# Designing a nanobody against ribosome hibernation promoting factor

The target is bacterial ribosome hibernation promoting factor.

Target sequence: MDIRIQAIHFDATEQLKAFIQKKLEKLTRFADDIQAAEVVLKVVKPEVSNNKEASIKLKVNGADFFVDKTGNSFEESVDLCIDVLKRKLEKHKEA

Starting nanobody, numbered sequentially rather than by an antibody scheme: QLQLVESGGGLVQPGGSLRLSCEASGFDIEDHILYWYRQAPGKQRELVAFINSDGSTGYADSVKGRFTISRDNAKNTVYLQMNSLRPEDTAIYYCAKSVLEDFELRDYWGKGTPVTVSS

Here is the predicted structure of the unmutated complex.
């Protein structure tokens, strides 16, 4: 799986990048042909709660899956995205 | 194909209320953040509110306490309830969603629904 991570107007720590990569690699349990993952992290308007946005696109043979979530941390938002992507991958496999 | 269709705008007196609707097609709103933006004549487009898939929300300071964003996943529709409207709220209101294409976030917008607050 080719994984690309971008943070808009900030630098993601190596710890955050490793967390994201590890979570994405676990999705291979649910699909055997994930080609790429594109991750974009940004802070939505800094004066609001739950403003750490993660956007994830998976490129799978025959389909693209896109999800975005906000949370109080980027780790939380990524976990929320992973939960949705897992269900989408399971549904795609059964079809 | 991704499509966002706003409705519910119109002319209203100061202190009045309007409810805007945004009907989405081509994706399920339950997995995504949905935004309301507005653009007044001669001004930059500004964020009004957003709603996360878990129902958590954020608002611009200028509309806090007056506007409420909500969603109905079964109808694939997001709403903006606007109360205590002021002339400053006059703008075209846009429903928006970010799309990730070729590792770039692009904002996808509806055509907008005009709101005029005037006596």
């Amino acid at each position: 799986m080719d994984i690309r991570i971008q943070a808009i107007h900030f630098d993601a720590t190596e710890q955050l990048k490793a967390f994201i990569q590890k979570k994405l690699e676990k999705l291979t349990r649910f699909a055997d042909d994930i080609q790429a993952a594109e991750v974009v992290l940004k802070v939505v308007k800094p004066e609001v709660s739950n403003n750490k946005e993660a956007s994830i696109k998976l490129k799978v043979n025959g389909a693209d899956f896109f999800v975005d979530k906000t949370g109080n941390s980027f780790e939380e938002s990524v976990d929320l995205c992973i939960d949705v992507l897992k269900r989408k991958l399971e549904k795609h496999k059964e079809a | 194909q991704l499509q966002l269709v706003e409705s519910g705008g119109g002319l209203v007196q100061p202190g009045g209320s309007l409810r805007l609707s945004c009907e989405a097609s081509g994706f399920d709103i339950e997995d995504h953040i949905l935004y309301w933006y507005r653009q007044a004549p001669g001004k930059q487009r500004e964020l009004v509110a957003f709603i996360n898939s878990d129902g958590s929300t954020g608002y611009a300071d200028s509309v806090k306490g007056r506007f409420t964003i909500s969603r109905d996943n079964a109808k694939n529709t997001v709403y903006l309830q606007m109360n205590s409207l002021r002339p400053e709220d006059t703008a075209i209101y846009y429903c928006a969603k970010s799309v990730l294409e070729d590792f770039e976030l692009r904002d996808y917008w509806g055509k907008g629904t005009p709101v005029t607050v005037s006596s």

Every structure and every change in binding described here is computed, not measured.

## CDR3 and the target's strands

Problem 1. The baseline, meaning the best design so far, begins as the starting nanobody. Its F103, in CDR3, rests on target R4, I5, Q6 and E38, and its backbone hydrogen-bonds to Q6 and E38. Imagine a version differing only by F103G. How would its affinity compare?

Solution. Predicted affinity is roughly unchanged, and the baseline stays. Glycine gives up the packing but keeps the backbone hydrogen bonds, suggesting that the main chain does much of the work here.

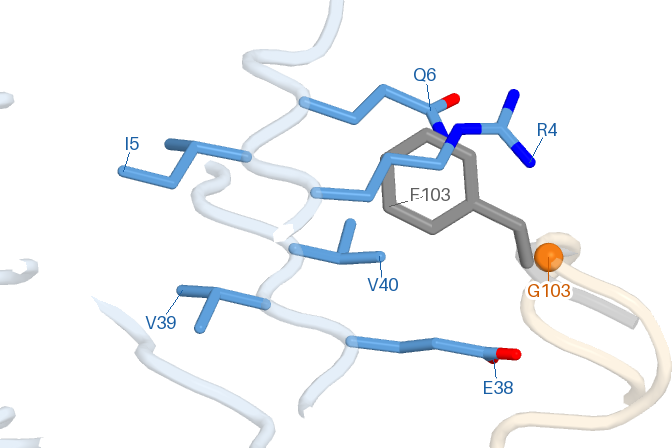
F103G near target R4, Q6 and E38, with the old side chain gray, the new one orange and target residues blue. These views use one predicted model apiece and draw its polar contacts as dashes; only those that persist from model to model count as bonds in the text.

Problem 2. Binder S98, in CDR3, only grazes target K42, F66 and D68. Following S98R, how does binding compare with the baseline?

Solution. The variant is predicted to bind better and becomes the baseline. Arginine lies against target E53 and F66 and forms a salt bridge with E53. Its reach and charge pairing apparently outweigh the cost of approaching the target's positive K42.

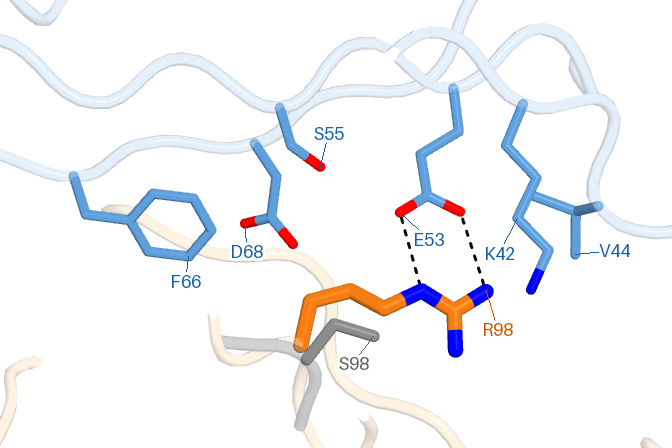
S98R near target K42, E53, F66 and D68.

## CDR1 and the surface around target E53, D68 and R87

Problem 3. Binder Y35, in CDR1, hydrogen-bonds to target E53. If we swap in Y35P, does the binder hold on any differently?

Solution. Not really: the predicted hold is as before, and Y35 stays. Proline makes no lasting target contact, and binder F50 and R98 lose some packing. New contacts may compensate: binder E30 bonds to target K69 and R87, and the backbone of binder D31 pairs with that of target D68.

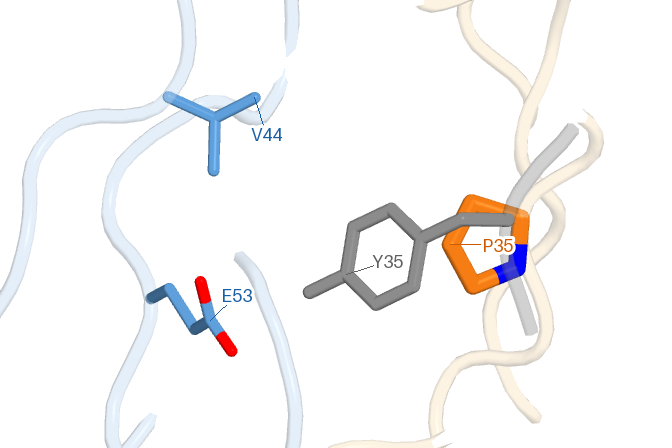
Y35P near target V44 and E53.

Problem 4. Binder H32, in CDR1, sits against target F66 and hydrogen-bonds to D68. Imagine the baseline with only H32W changed. How would its affinity compare?

Solution. Predicted affinity is far lower, so H32 stays. The variant cannot be placed reliably on the target, leaving its contacts unknown. Tryptophan's double ring may simply be too large for the space beside this strand.

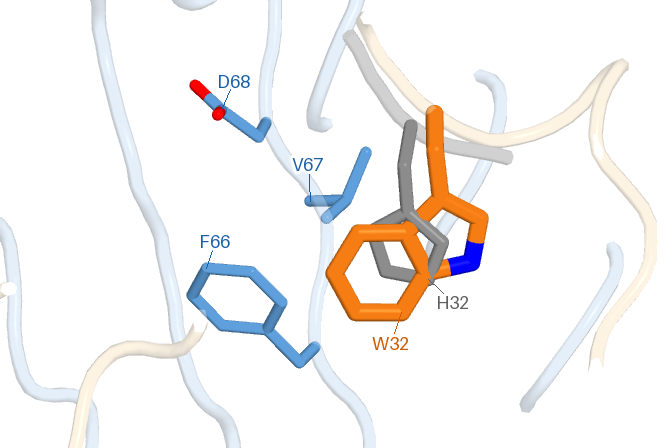
H32W beside target F66, V67 and D68.

Problem 5. The same histidine, with its contacts to target F66 and D68, now becomes methionine. Following H32M, how does binding compare?

Solution. Computed binding is comparable, and the baseline stands. Methionine only brushes F66 and D68, so the histidine's hydrogen bond seems dispensable. A slim, flexible chain can probably fit where rigid tryptophan cannot.

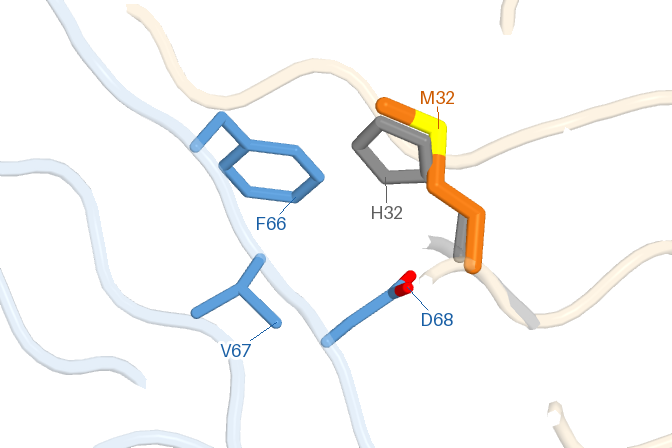
H32M beside target F66, V67 and D68.

Problem 6. Binder Y35 still offers its hydrogen bond to target E53. If we swap in Y35F, which removes the hydroxyl, does the hold change?

Solution. Yes, the binder is predicted to hold on better, and Y35F joins the baseline. Phenylalanine makes only faint contact with target V44 and E53, which does not explain the gain. Since proline brings no benefit, the ring may be useful, while the hydroxyl may be unnecessary with binder R98 already engaging E53.

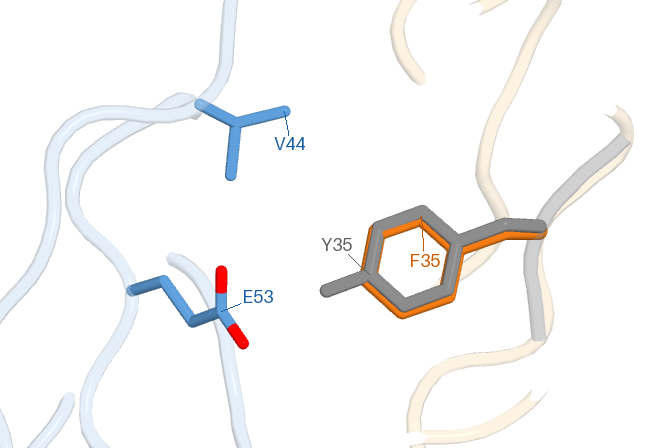
Y35F near target V44 and E53.

Problem 7. Binder R98 now touches target E53, F66 and D68, forms a salt bridge with E53 and lies near K42. Imagine reverting it with R98S. How would affinity compare?

Solution. Predicted affinity is lower, and R98 stays. Serine hydrogen-bonds to E53, but a short neutral side chain seems a poor substitute for arginine's charge and contact area.

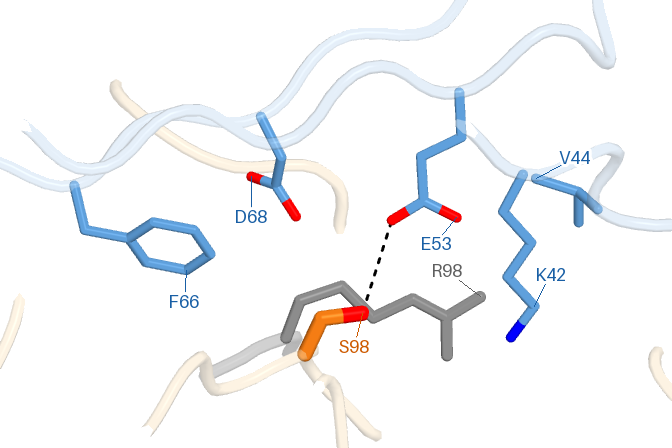
R98S near target K42, E53, F66 and D68.

Problem 8. Binder E30, in CDR1, forms a salt bridge with R87 on a target helix. Following E30Y, how does binding compare?

Solution. The variant is predicted to bind far better and becomes the baseline. Tyrosine lies against target R87, and its backbone hydrogen-bonds to K69. Binder D31 gains packing with target V67 and backbone pairing with D68, and binder H32 bonds to the backbone of target F66, although binder R98 loses its packing there. The ring probably suits arginine's broad, flat surface and helps settle CDR1 along the strand.

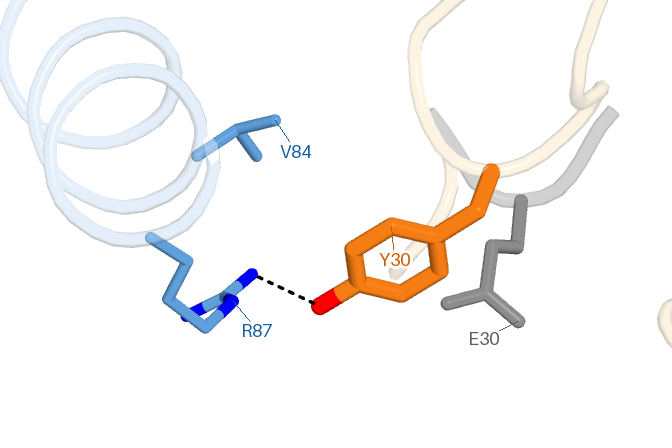
E30Y near target V84 and R87.

## Around the target strand from F66 to T70

Problem 9. Binder V99, in CDR3, has only glancing contact with target F66. If we swap in V99I, does the binder hold on any differently?

Solution. Not really: the modelled hold is about the same, and V99 stays. Isoleucine also just skims F66, so its extra carbon apparently finds nothing to fill.

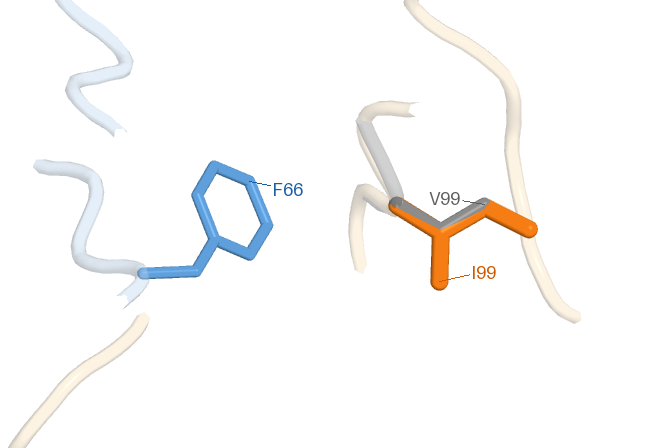
V99I beside target F66.

Problem 10. Binder I33, in CDR1, nestles among target E53, D68, K69 and T70, and its backbone hydrogen-bonds with D68. Imagine a version differing only by I33E. How would its affinity compare?

Solution. Predicted affinity is far lower, and I33 stays. No trustworthy bound arrangement emerges. A plausible cause is that glutamate brings a charge into a closely packed site, here beside the acidic E53 and D68.

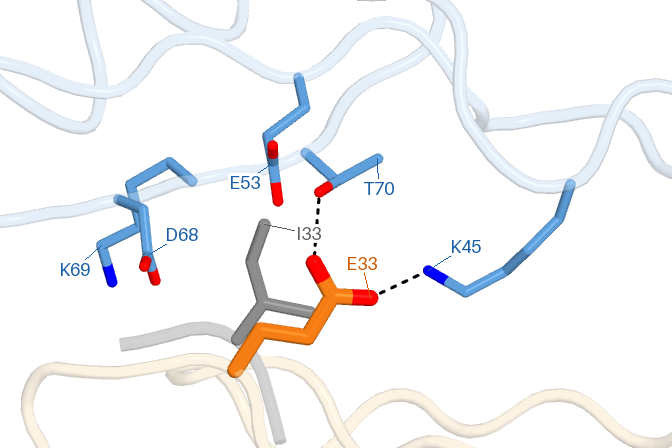
I33E among target E53, D68, K69 and T70.

Problem 11. Binder Y30 leans on target R87 and bonds through its backbone to K69. Following Y30L, how does binding compare?

Solution. The variant is predicted to bind worse, so Y30 stays. Leucine keeps the bond to K69 but not the packing with R87. Binder D31 loses its packing with target V67, and binder I33 its backbone pairing with target D68, although binder S53 and F103 gain contacts. With tyrosine ahead of both leucine and glutamate, the position seems to favor an aromatic ring over plain hydrophobicity or a charge pair.

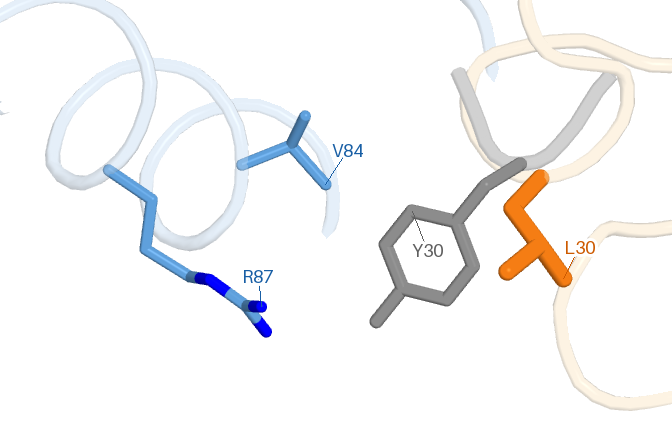
Y30L near target V84 and R87.

Problem 12. Binder N52, in CDR2, fits against target K69 and T70 and hydrogen-bonds to the side chain and backbone of T70. If we swap in N52E, does the hold change?

Solution. Yes, the predicted hold is far weaker, and N52 stays. The modelled complex is too uncertain to show contacts. Glutamate is longer, charged and lacks asparagine's hydrogen-bond donor, so it probably cannot reproduce the fit at T70.

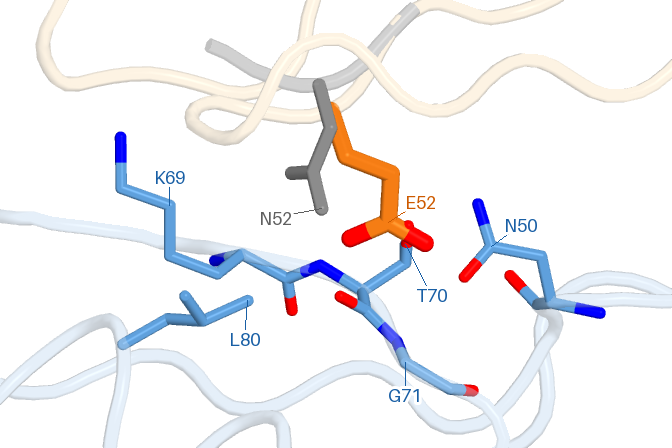
N52E, laid onto the baseline's pose, near target N50, K69 and T70.

Problem 13. Binder V99 still just grazes target F66. Imagine V99T, which keeps a similar shape but adds a hydroxyl. How would affinity compare?

Solution. Predicted affinity is comparable, and the baseline stands. Threonine touches F66 just as lightly. Binder E101 gains a salt bridge with target K57, while binder F103 loses its backbone bond to target Q6. As isoleucine is also tolerated, side chain 99 appears to contribute little directly.

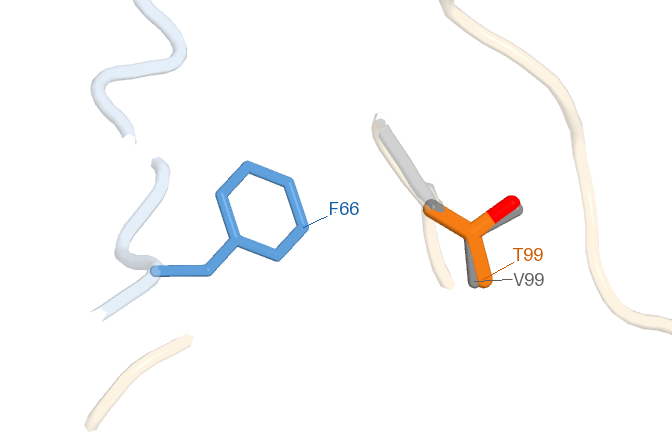
V99T beside target F66.

## The target's sheet and the loop at N50

Problem 14. Binder L100, in CDR3, presses against target V40, K57 and F66, and its backbone hydrogen-bonds to K57. Following L100E, how does binding compare?

Solution. The variant is predicted to bind far worse, and L100 stays. There is no dependable placement to inspect. V40, F66 and the carbon chain of K57 probably form a greasy patch, where burying a carboxylate costs more than pairing with the lysine could repay.

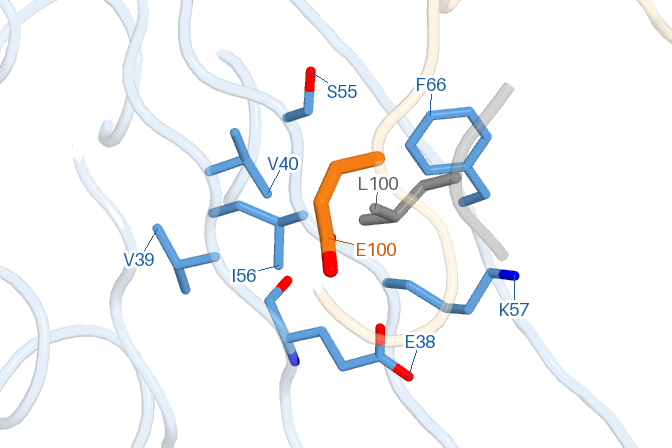
L100E, laid onto the baseline's pose, near target E38, V40, K57 and F66.

Problem 15. With Y30 in place, binder R98 contacts target E53 and D68, keeps its salt bridge with E53 and remains near K42. If we swap in R98S on this baseline, does the hold change?

Solution. Yes, the binder is predicted to lose hold, so R98 stays. Serine again hydrogen-bonds to E53, but binder I33 loses backbone pairing with target D68, and binder N52 loses a bond to target T70. Arginine may therefore steady the other loops as well as supplying a charge.

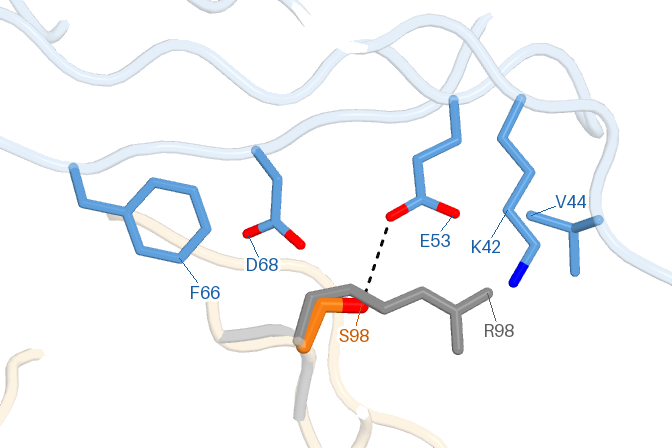
R98S near target K42, V44, E53 and D68.

Problem 16. Binder L105, in CDR3, rests on target V40. Imagine a version differing only by L105Q. How would its affinity compare?

Solution. Predicted affinity is lower, and L105 stays. Glutamine hydrogen-bonds to target K42, E53 and S55, but the V40 packing goes, as does a bond from binder N52 to target T70. Polar groups must give up water to bond with each other, so the new bonds probably return less than the nonpolar contact they replace.

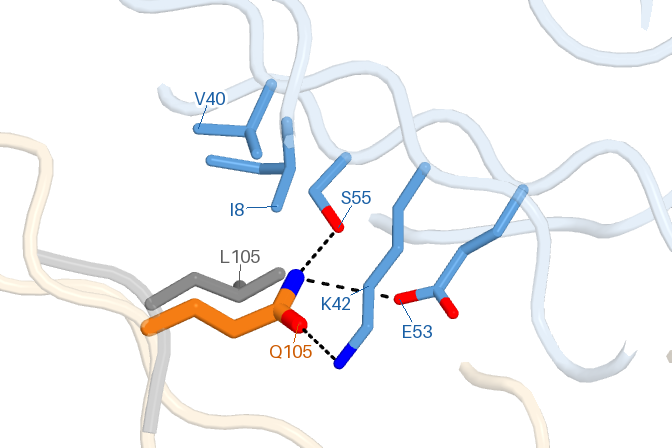
L105Q near target V40, K42, E53 and S55.

Problem 17. Binder S56, in CDR2, hydrogen-bonds to N50 in a target loop. Following S56T, how does binding compare?

Solution. Computed binding is comparable, and S56 stays. Threonine rests against N50 instead of hydrogen-bonding to it, apparently an even trade.

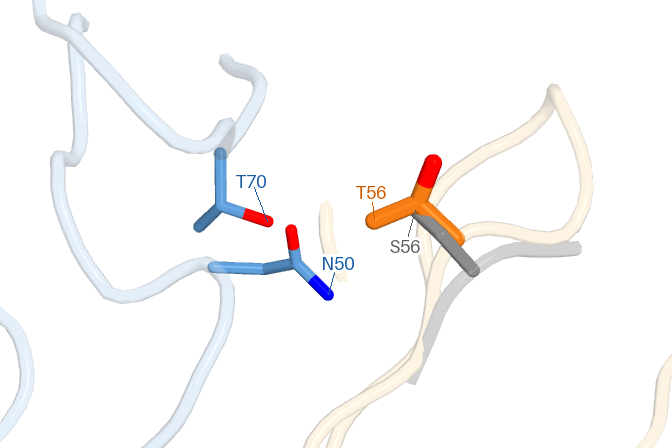
S56T near target N50 and T70.

Problem 18. Binder F103 lies against target R4 and E38, with backbone hydrogen bonds to Q6 and E38. If we swap in F103V, does the binder hold on any differently?

Solution. Yes, the predicted hold weakens, and F103 stays. Valine keeps the packing and the E38 bond but loses the Q6 bond. Binder D31, I33 and F50 also lose contacts, while S53, L100 and D102 gain some. Neither the missing ring nor the Q6 bond explains this alone, since F103G and V99T respectively tolerate those losses. Valine's branching next to the backbone may disfavor a loop shape that phenylalanine and glycine both allow.

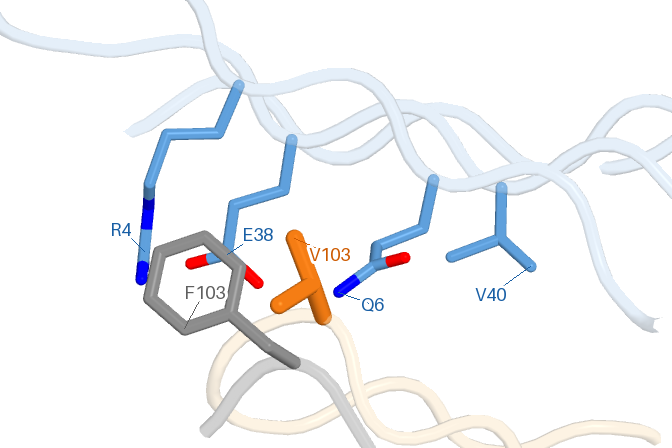
F103V near target R4, Q6, E38 and V40.

Problem 19. Binder I33 sits among target E53, D68, K69 and T70, its backbone paired with D68. Imagine placing a positive charge there with I33K. How would affinity compare?

Solution. Predicted affinity is far lower, and I33 stays. The variant's position on the target is too doubtful to read contacts from. Since both lysine and glutamate fare badly, the site probably needs compact nonpolar packing, despite its acidic neighbors.

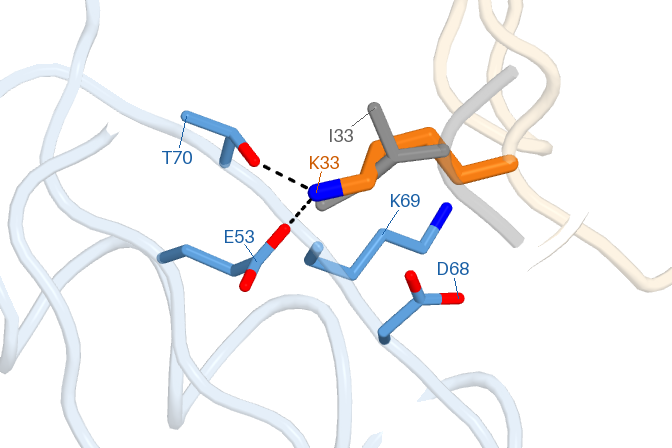
I33K among target E53, D68, K69 and T70.

## The whole interface

The best design carries S98R, Y35F and E30Y. It is predicted to bind far better than the starting nanobody, and its interface is modelled with confidence.

Final sequence: QLQLVESGGGLVQPGGSLRLSCEASGFDIYDHILFWYRQAPGKQRELVAFINSDGSTGYADSVKGRFTISRDNAKNTVYLQMNSLRPEDTAIYYCAKRVLEDFELRDYWGKGTPVTVSS

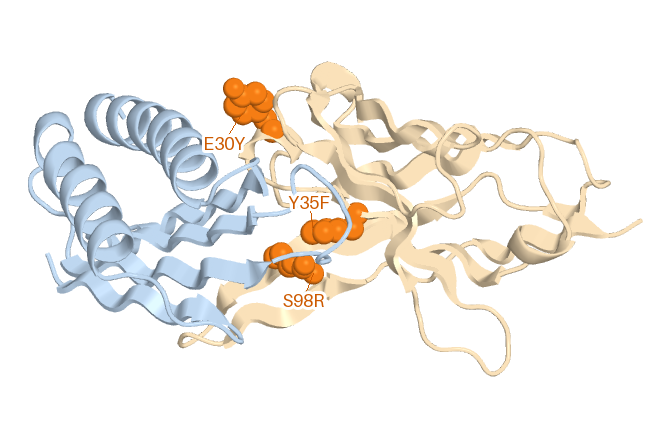
The final complex, with the target pale blue, the binder pale orange and the side chains that differ from the start as orange spheres.

The predictions favor a binder whose CDR1 lies along the target strand from F66 to T70, with backbone pairing to D68. In that loop they favor tyrosine at 30 against target R87, a moderately sized residue at 32, nonpolar isoleucine at 33 and phenylalanine at 35. In CDR2, they favor asparagine at 52, bonded to target T70. In CDR3, they favor arginine at 98 to pair with target E53, and leucines at 100 and 105 to cover the surface around target V40. Binder positions 56 and 99 tolerate the conservative changes tried, and 103 accepts phenylalanine or glycine.

The predictions weigh most heavily against either charge at binder position 33, glutamate at 52 or 100, and tryptophan at 32. They also disfavor leucine at 30, serine at 98, valine at 103 and glutamine at 105, even though that glutamine adds hydrogen bonds.